Scientist: The target is a ParA family protein from Cyanophyceae, possibly a single domain of it: MIIAITALKGGVGKTTTAVHLAAYLQQKDQTLLIDADRNRSALIWAREEKLPFYVASQAGSTALIRKYPHIVVDTRAMPELDEFRDLAEGSDLLIIPTTPNHLDLDATLKAADQLAPSRLTTKFC

The starting binder is a nanobody, numbered sequentially along its chain: QVQLVESGGGLVQPGRSLRLSCAASGYNIAKFLMAWYRQAPGKQRELVASILFGPNTYYADSVKGRFTISRDNGKNTVYLQMNSLKPEDTAVYYCNVNGNEYWGQGTQVTVSS

Computed backbone of the complex, before any changes:
Amino acid sequence: MIIAITALKGGVGKTTTAVHLAAYLQQKDQTLLIDADRNRSALIWAREEKLPFYVASQAGSTALIRKYPHIVVDTRAMPELDEFRDLAEGSDLLIIPTTPNHLDLDATLKAADQLAPSRLTTKFC
Amino acid sequence: QVQLVESGGGLVQPGRSLRLSCAASGYNIAKFLMAWYRQAPGKQRELVASILFGPNTYYADSVKGRFTISRDNGKNTVYLQMNSLKPEDTAVYYCNVNGNEYWGQGTQVTVSS
């Protein structure tokens, strides 16, 4: 299962949402958070605090992705239209937080749970 | 059955260009991290470039500014445009999906006078 997180503007809690979602998913199965944002906010967070899941850069994740049943990708903010298409095609769930205090994690986690049982053939590909 | 077929390698002089292709069959590459690796004789296979969904690309320092990874989801194909080739780029080049264990035979690139 691959979940992508983006934002339409800065300062809306994109990286916070990614970290909290990965912590939730780690309680269910092994979870990798990929920091694909140029400001490296998730990697900095992982260096400064103990997180219950693994955090990698895009380069560090290349060999790891198939080993994790749950992948959360913290993408850059403000994607162009073709980038939105790629995010939608490449993920099982695309999350777009809209406010700094909007972390309705219960609704987000319910959506992730409905998608959590990924087919093993999808992960092998 | 998952298959990745690399092509486009060859023998070229330093400073020239090549474009490698990786055609995938058996699944849709749009959902995955695609990568190019290379392996020179007697060396470990190394990551050269990768592309994640959206414009998220990575390049090894040795190839930055010379190589470009791209993807055509309609053709289920990943490309590596290699410009300003150097003798140290000589290797077998492999494409890979999500760090999968499946490796093809690769395509040989030889850069020599």
């Amino acid at each position: 299962m691959i979940i992508a997180i983006t934002a339409l503007k800065g300062g809306v809690g994109k990286t916070t949402t990614a970290v909290h979602l990965a912590a939730y998913l780690q309680q269910k199965d092994q979870t990798l958070l990929i920091d694909a944002d140029r400001n490296r906010s998730a990697l900095i967070w992982a260096r400064e605090e103990k997180l219950p899941f693994y955090v990698a850069s895009q380069a560090g994740s290349t060999a790891l992705i198939r080993k994790y049943p749950h992948i959360v990708v913290d993408t850059r903010a403000m994607p162009e239209l073709d980038e939105f298409r790629d995010l939608a095609e490449g993920s099982d769930l695309l999350i777009i937080p809209t406010t700094p205090n909007h972390l309705d994690l219960d609704a987000t986690l319910k959506a992730a749970d409905q998608l959590a049982p990924s087919r093993l053939t999808t992960k092998f590909c | 059955q998952v298959q990745l077929v690399e092509s486009g390698g060859g023998l070229v002089q330093p400073g020239r260009s090549l474009r490698l292709s990786c055609a995938a069959s058996g699944y849709n590459i749009a959902k995955f991290l695609m990568a190019w690796y290379r392996q020179a004789p007697g060396k470990q296979r190394e990551l050269v470039a990768s592309i994640l969904f959206g414009p998220n690309t990575y390049y090894a320092d040795s190839v930055k500014g010379r190589f470009t990874i791209s993807r055509d989801n309609g053709k289920n194909t990943v490309y590596l445009q290699m410009n300003s080739l150097k003798p140290e780029d000589t290797a077998v080049y492999y494409c890979n999906v999500n760090g999968n264990e499946y490796w093809g035979q690769g395509t040989q690139v030889t850069v020599s006078s």

Where do they meet?

Colleague: The target offers a hydrophobic strand surface, including Ile2, Ala4 and Val73, between two helical regions. One carries Gln58, Ala59, Thr62, Ile65 and Arg66, the other Glu83, Asp86, Leu87 and Gly90. The binder reaches the strands with CDR2, while CDR1, CDR3 and framework residues touch the helices. Every structure and outcome here comes from a prediction model, and none is measured.

Scientist: The starting design is our incumbent, the best so far. How does it respond to K31N in CDR1 with N56L in CDR2?

Colleague: The pair is predicted to be tolerated, with no real gain, so the incumbent stays. Binder residue 31 moves its contact from the target's Gly90 to Glu89. Leu56 trades the target's Ala36 for Thr75 but keeps the hydrogen bond to Gln58, which uses the backbone and needs no particular side chain.

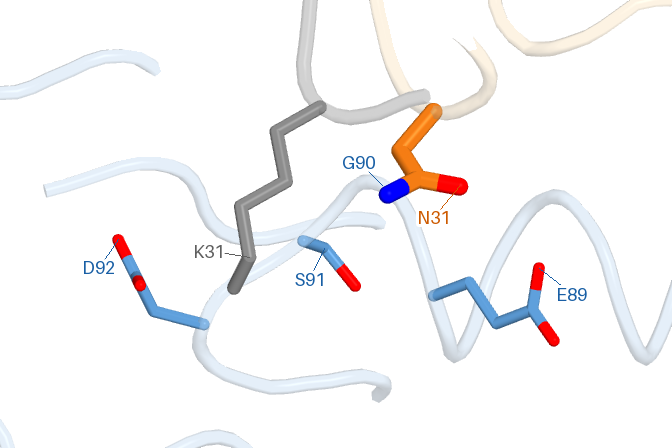
K31N near the target's Glu89 and Gly90, with the old side chain gray, the new one orange and target residues blue. Here and below, any dashes link polar atoms that lie close in one sampled model; the discussion ignores those that don't recur across predictions.

Scientist: What about S50T and N56Q in CDR2, with E101Y in CDR3?

Colleague: That variant is about level by the score and is not kept. Thr50 retains a hydroxyl and the hydrogen bond to the target's Gln58, while Gln56 adds contact with the target's Thr75. Tyr101 replaces a salt bridge to the target's Arg66 with a hydrogen bond, suggesting that the charge pair is dispensable.

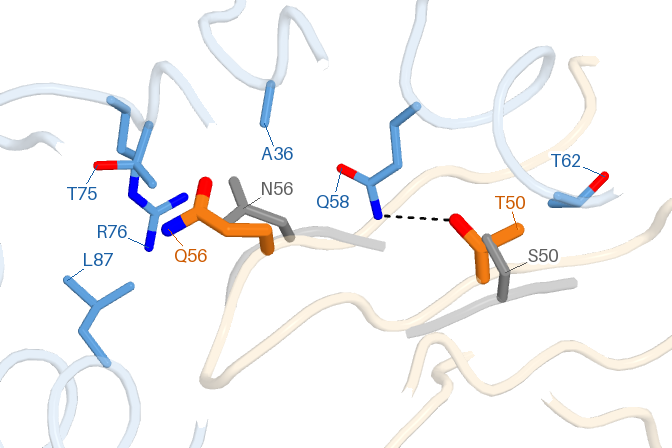
N56Q and S50T beside the target's Ala36, Gln58, Thr62 and Thr75.

Scientist: And N98M alone, in CDR3?

Colleague: It is computed to be unfavorable and is dropped. The binder's Asn98 rests against the target's Ile65, but with methionine the model finds no reliable binding arrangement. A hydrophobic neighbor might seem to invite methionine; perhaps there is no room for its length.

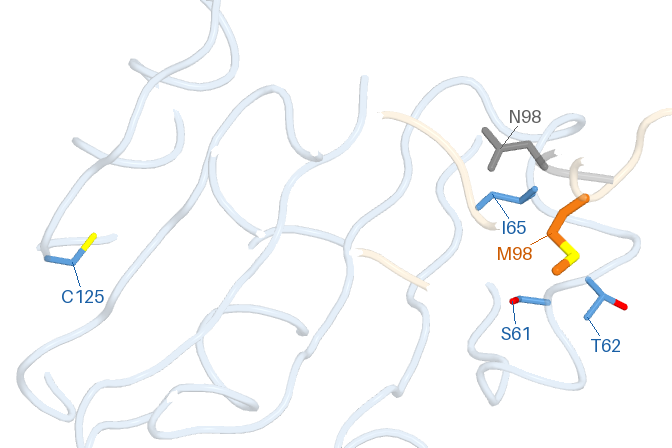
N98M with the target's Ser61, Thr62 and Ile65.

Scientist: How do I29F in CDR1 and G54T in CDR2 fare?

Colleague: This variant is superior by the score and becomes the incumbent. Binder residue 29 makes no consistent target contact in either form. Gly54 only grazes the target's Asp86, whereas Thr54 lies against Thr75 and Leu87, and the binder's Asn56 gains a hydrogen bond to the backbone of the target's Ala36. Threonine may fill a gap, though an indirect effect of Phe29 is also possible.

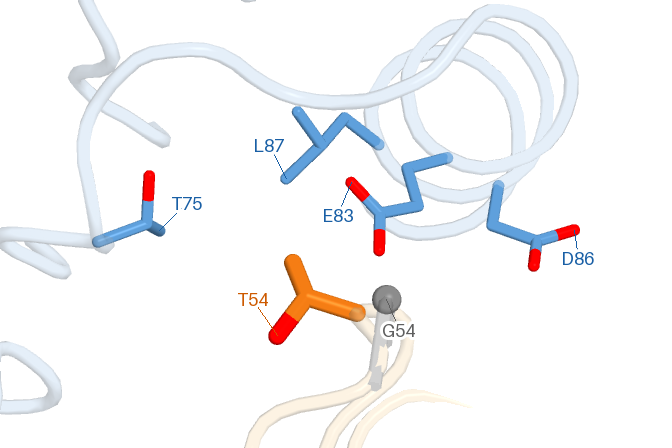
G54T among the target's Thr75, Glu83, Asp86 and Leu87.

Scientist: Suppose CDR2 takes F53K and N56L.

Colleague: They are predicted to be severely damaging and are discarded. The binder's Phe53 sits against the target's Ala4, Leu87 and Gly90, and the variant has no dependable docking. Since N56L appears in an earlier tolerated pair, I suspect the lysine, whose charge is poorly suited to that hydrophobic patch.

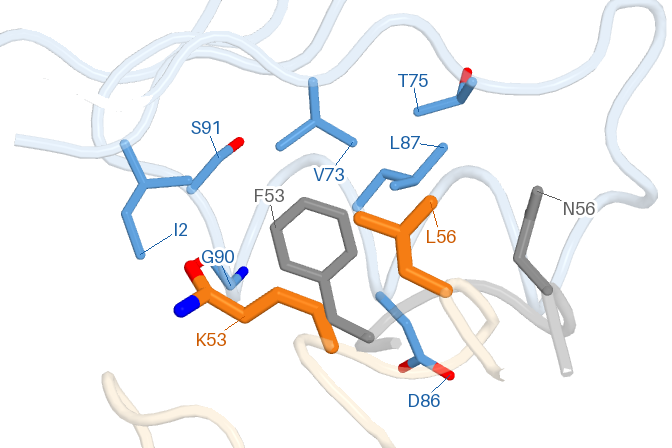
F53K and N56L near the target's Val73, Thr75, Leu87 and Gly90.

Scientist: What happens with F32H in CDR1, plus I51V and Y58K in CDR2?

Colleague: The variant is far inferior by the score, so nothing changes. In the incumbent, Phe32 covers the target's Ile2, Ile34, Ile65 and Val73, Tyr58 lies on its Gln58 and Ala59, and Ile51 hardly participates. The variant cannot be placed with confidence. Exchanging either aromatic for a more polar side chain could be responsible.

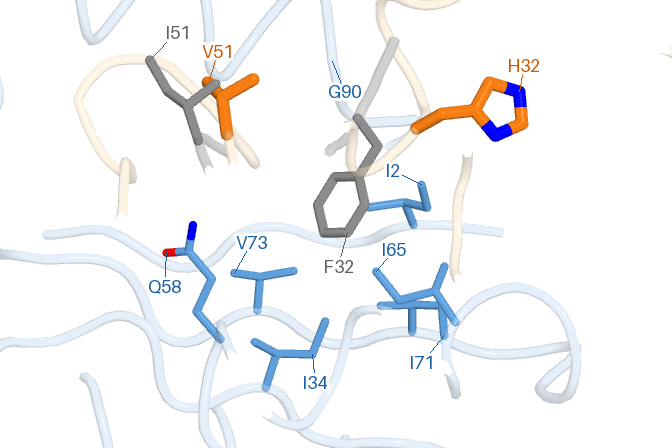
F32H and I51V with the target's Ile2, Ile34, Gln58, Ile65 and Val73.

Scientist: And I51T with F53Y, both in CDR2?

Colleague: The combination is computed to be unfavorable and is set aside. Binder residue 51 still only brushes the target's Gln58. Tyr53 leaves the target's Ala4 and Gly90 for Thr75, Glu83 and a hydrogen bond to the Arg76 backbone, while the binder's Phe32 takes over the vacated surface. The hydroxyl may draw the ring toward polar partners at the expense of the earlier fit.

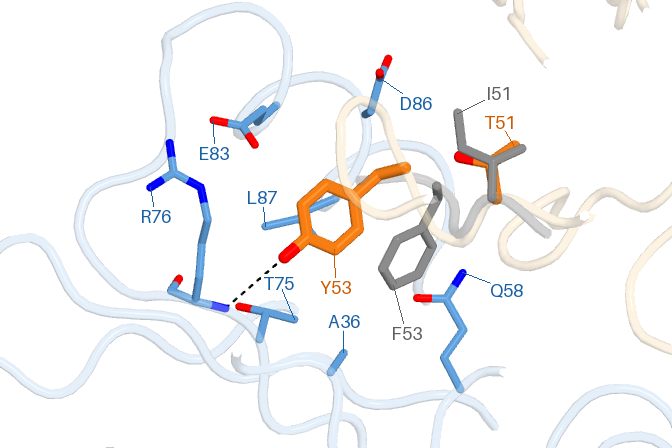
F53Y and I51T near the target's Gln58, Thr75, Arg76, Glu83 and Leu87.

Scientist: How about L33Y in CDR1 with N56L?

Colleague: That pair is predicted to be highly damaging and is not retained. The binder's Leu33 fits against the target's Thr62 and Ile65, and the variant yields no trustworthy complex. A bulky ring may crowd that helix, although Asn56's side-chain bond to the target's Ala36 is also forfeited.

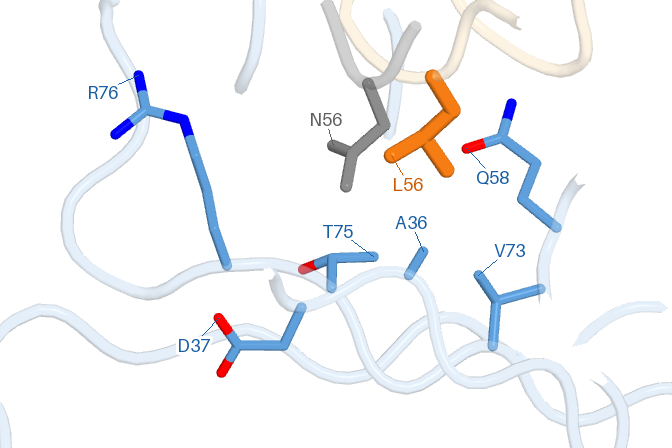
N56L beside the target's Ala36, Gln58 and Thr75.

Scientist: What do P55H and N56I do in CDR2?

Colleague: Together they are predicted to be advantageous, giving a new incumbent. Pro55 touches only the target's Glu83; His55 also reaches Leu87 and hydrogen-bonds to Asp86. The binder's Thr54 now bonds to that aspartate too. Ile56 gives up the hydrogen bond to the target's Ala36 but nestles against it and Thr75. Donors facing an acid and nonpolar packing alongside could both contribute.

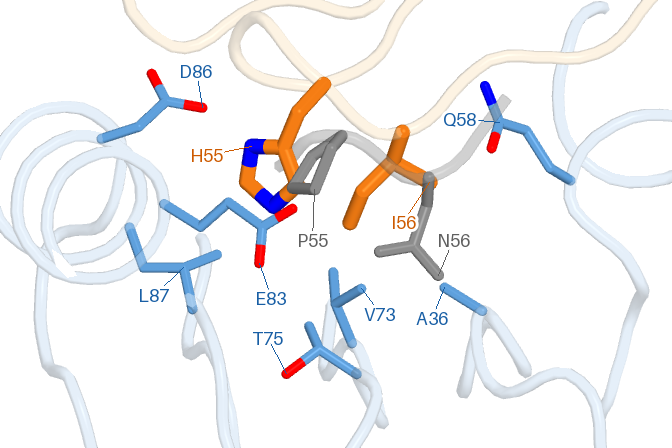
N56I and P55H with the target's Ala36, Thr75, Glu83, Asp86 and Leu87.

Scientist: Consider S50Q in CDR2 with N98R in CDR3.

Colleague: They are computed to be strongly unfavorable, and the incumbent stands. Its Ser50 hydrogen-bonds to the target's Gln58, while its Asn98 touches Ile65 and bonds backbone to backbone with Arg66. No convincing arrangement emerges for the variant. Both replacements are longer, and Arg98 would bring positive charge near the target's Arg66, so crowding or repulsion is plausible.

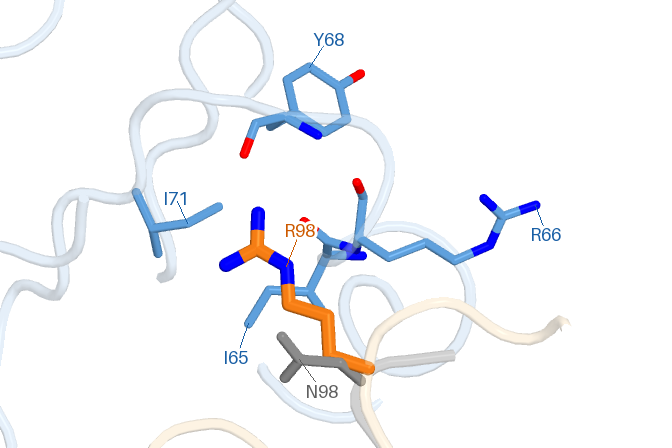
N98R laid onto the earlier design's pose, near the target's Ile65, Arg66 and Tyr68.

Scientist: What of A30G alone, in CDR1?

Colleague: By the score it is superior, and it is carried forward. Ala30 scarcely meets the target's Gly90, and Gly30 has no regular contact. Elsewhere, the binder's Phe32 picks up the target's Ile2, and framework Leu47 picks up Ala59. Glycine's flexibility may let the loop settle, but no direct contact explains the gain.

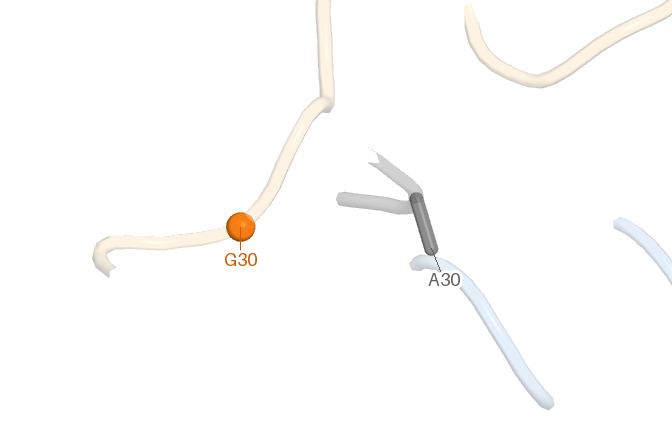
A30G, with the old binder laid onto the new pose and no target residue close enough to draw.

Scientist: And Y58N by itself, in CDR2?

Colleague: It is predicted to be severely damaging, so tyrosine stays. The binder's Tyr58 lies across the target's Gln58 and Ala59, and with asparagine the docking becomes uncertain. This substitution is isolated, so the position clearly matters in the model, probably because a small amide cannot replace the ring's broad surface.

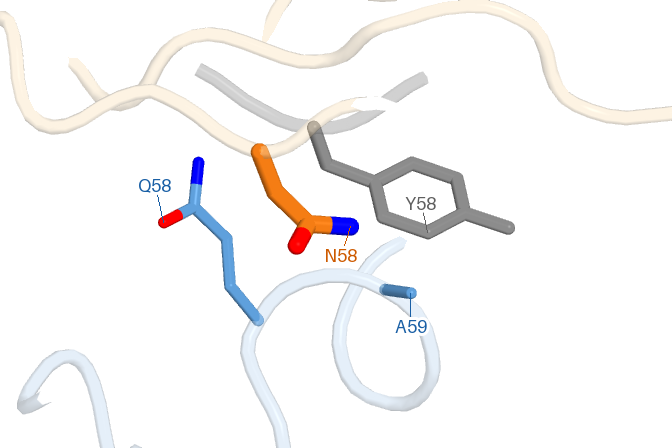
Y58N next to the target's Gln58 and Ala59.

Scientist: How does CDR3 take G99K with E101L?

Colleague: The result is far inferior by the score and is rejected. Gly99 lightly touches the target's Thr62 and Arg66, and Glu101 forms a salt bridge with that arginine. The variant has no well-defined placement. Losing the bridge is tolerated in the E101Y variant, so lysine's bulk and charge are suspects, though leucine also lacks tyrosine's hydrogen bond.

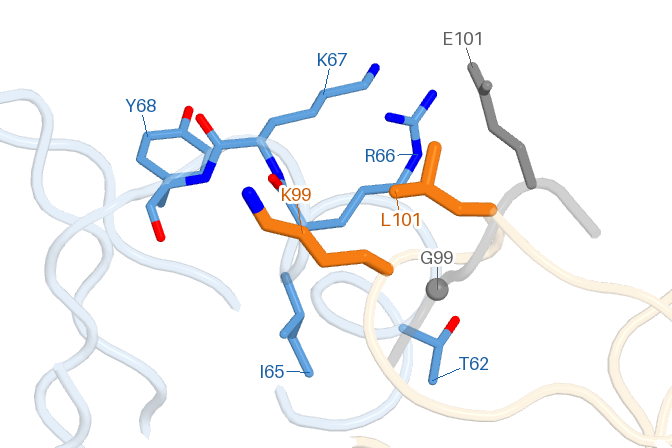
G99K and E101L laid onto the earlier design's pose, near the target's Thr62, Arg66 and Lys67.

Scientist: What about F32L in CDR1, with L52N and I56V in CDR2?

Colleague: These are computed to be very unfavorable and are left behind. Phe32 spans the target's Ile2, Ile34, Ile65, Ile71 and Val73; Leu52 meets its Gln58, and Ile56 its Ala36 and Thr75. The model cannot settle on a complex for the variant. All three substitutions remove nonpolar surface, so none can be blamed alone.

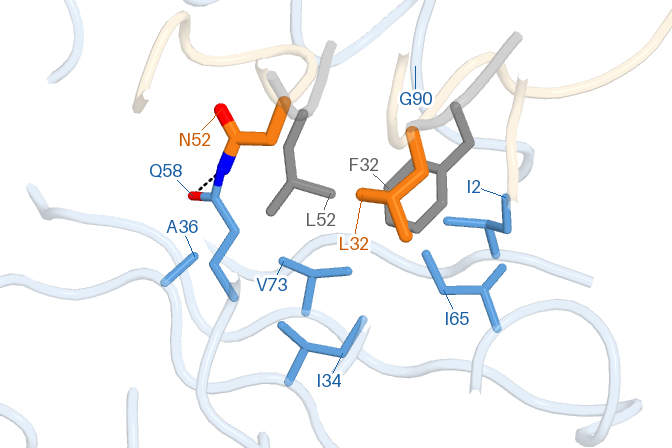
F32L and L52N among the target's Ile2, Ile34, Gln58, Ile65 and Val73.

Scientist: And T54N with I56L, in CDR2?

Colleague: The prediction is that they are heavily damaging; the incumbent remains. Asn54 loses threonine's hydrogen bonds to the target's Asp86. Leu56 keeps the backbone bond to the target's Gln58 but loses the packing on Ala36 and Thr75. Both original residues branch next to the backbone, which may suit this loop's present shape.

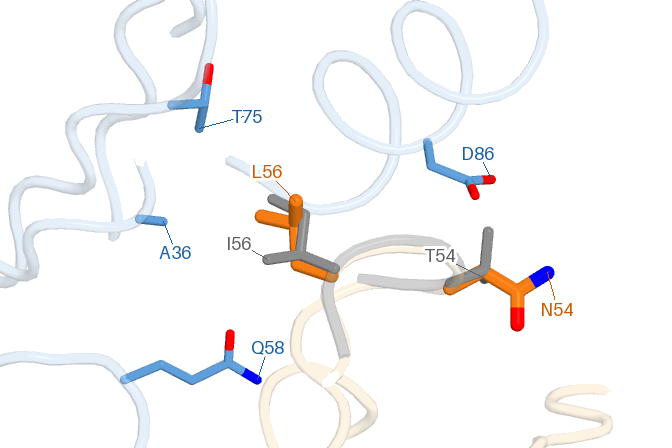
I56L and T54N with the target's Ala36, Gln58, Thr75 and Asp86.

Scientist: Suppose we combine F53S and Y58T in CDR2 with G99Q in CDR3.

Colleague: That variant is greatly inferior by the score and goes no further. It removes Phe53 from the target's Val73, Leu87, Gly90 and Ser91, takes Tyr58 off the target's Gln58 and Ala59, and enlarges a glycine beside the helix. No reliable docking remains. Given Y58N, losing the tyrosine might be enough on its own.

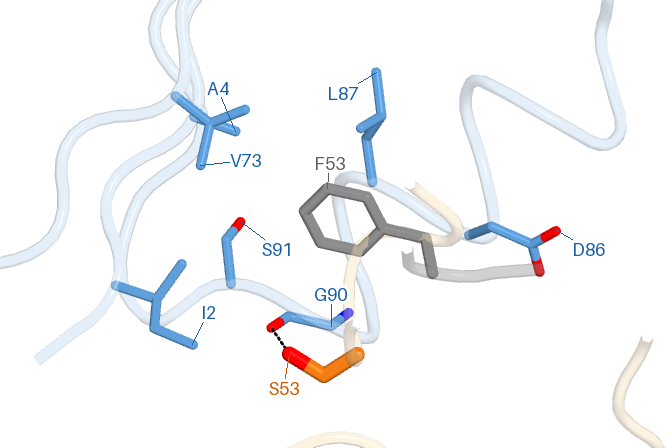
F53S near the target's Val73, Leu87, Gly90 and Ser91.

Scientist: What is the outcome for L52M with T54G, in CDR2?

Colleague: They are predicted to be tolerated, about even with the incumbent, which stays. Met52 keeps contact with the target's Gln58 and adds Ile34, while Gly54 loses the hydrogen bonds to Asp86. Either the added packing compensates or those bonds matter little. Their loss alone therefore may not explain the T54N and I56L result.

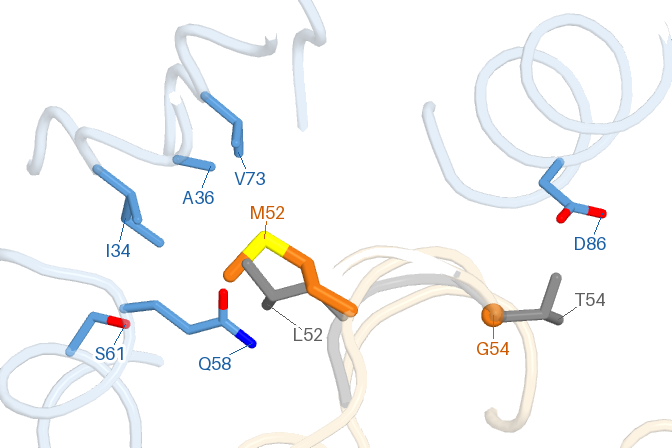
L52M and T54G with the target's Ile34, Gln58 and Asp86.

Scientist: And L33M in CDR1, T57Y in CDR2 and N98D in CDR3?

Colleague: The trio is computed to be favorable and becomes the incumbent. Met33 keeps leucine's contacts with the target's Thr62 and Ile65. Tyr57 just skims the target's Arg38 and Gln58, and Asp98 replaces packing on Ile65 with faint contacts to it, Thr62 and Arg66. A flexible methionine or an acid near arginine might help, but the contacts do not identify a cause.

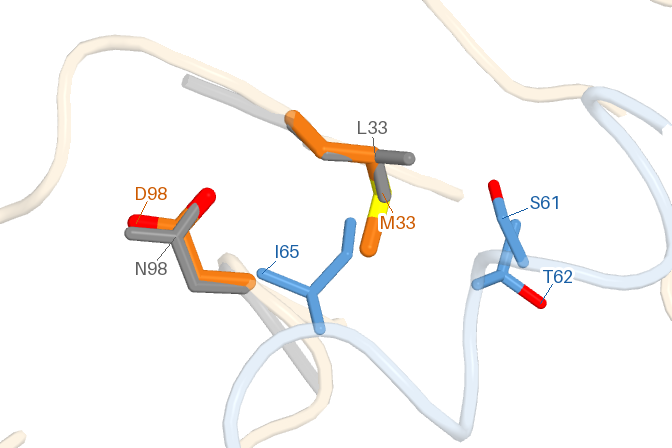
L33M and N98D beside the target's Ser61, Thr62 and Ile65.

Scientist: Which design is best overall?

Colleague: The one carrying I29F, A30G, L33M, G54T, P55H, N56I, T57Y and N98D. It is far superior to the start by the score, with a confidently predicted interface, although real binding is unknown. Its sequence is: QVQLVESGGGLVQPGRSLRLSCAASGYNFGKFMMAWYRQAPGKQRELVASILFTHIYYYADSVKGRFTISRDNGKNTVYLQMNSLKPEDTAVYYCNVDGNEYWGQGTQVTVSS

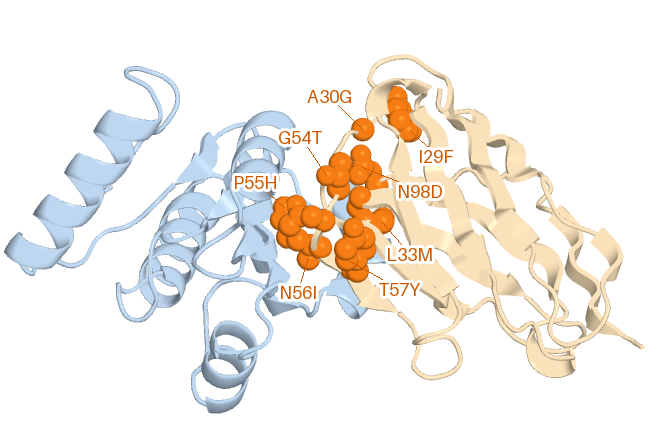
The whole final complex, with the target pale blue, the binder pale orange and side chains that differ from the start as orange spheres.

Scientist: So what does this target want from a binder?

Colleague: The predictions favor three aromatic anchors. Binder Phe32 covers the target's cluster of isoleucines and Val73, Phe53 fills the patch by Leu87 and Gly90, and Tyr58 lies over Gln58 and Ala59. Every variant replacing one of them fares worse, though only Tyr58 is changed alone.

Around these, they favor a small hydroxyl at binder position 50 for the target's Gln58, histidine at 55 facing Asp86, and isoleucine at 56 against Ala36 and Thr75. Threonine suits binder position 54, though glycine is tolerated alongside Met52. Leucine or methionine at 33 fits the target's Thr62 and Ile65, and glycine is preferred to alanine at binder position 30.

Near the target's Ile65 and Arg66, the predictions favor compact binder residues: asparagine or aspartate at 98 and glycine at 99. They argue against long or positive side chains there, a bulky ring at 33, and polar replacements for the anchors.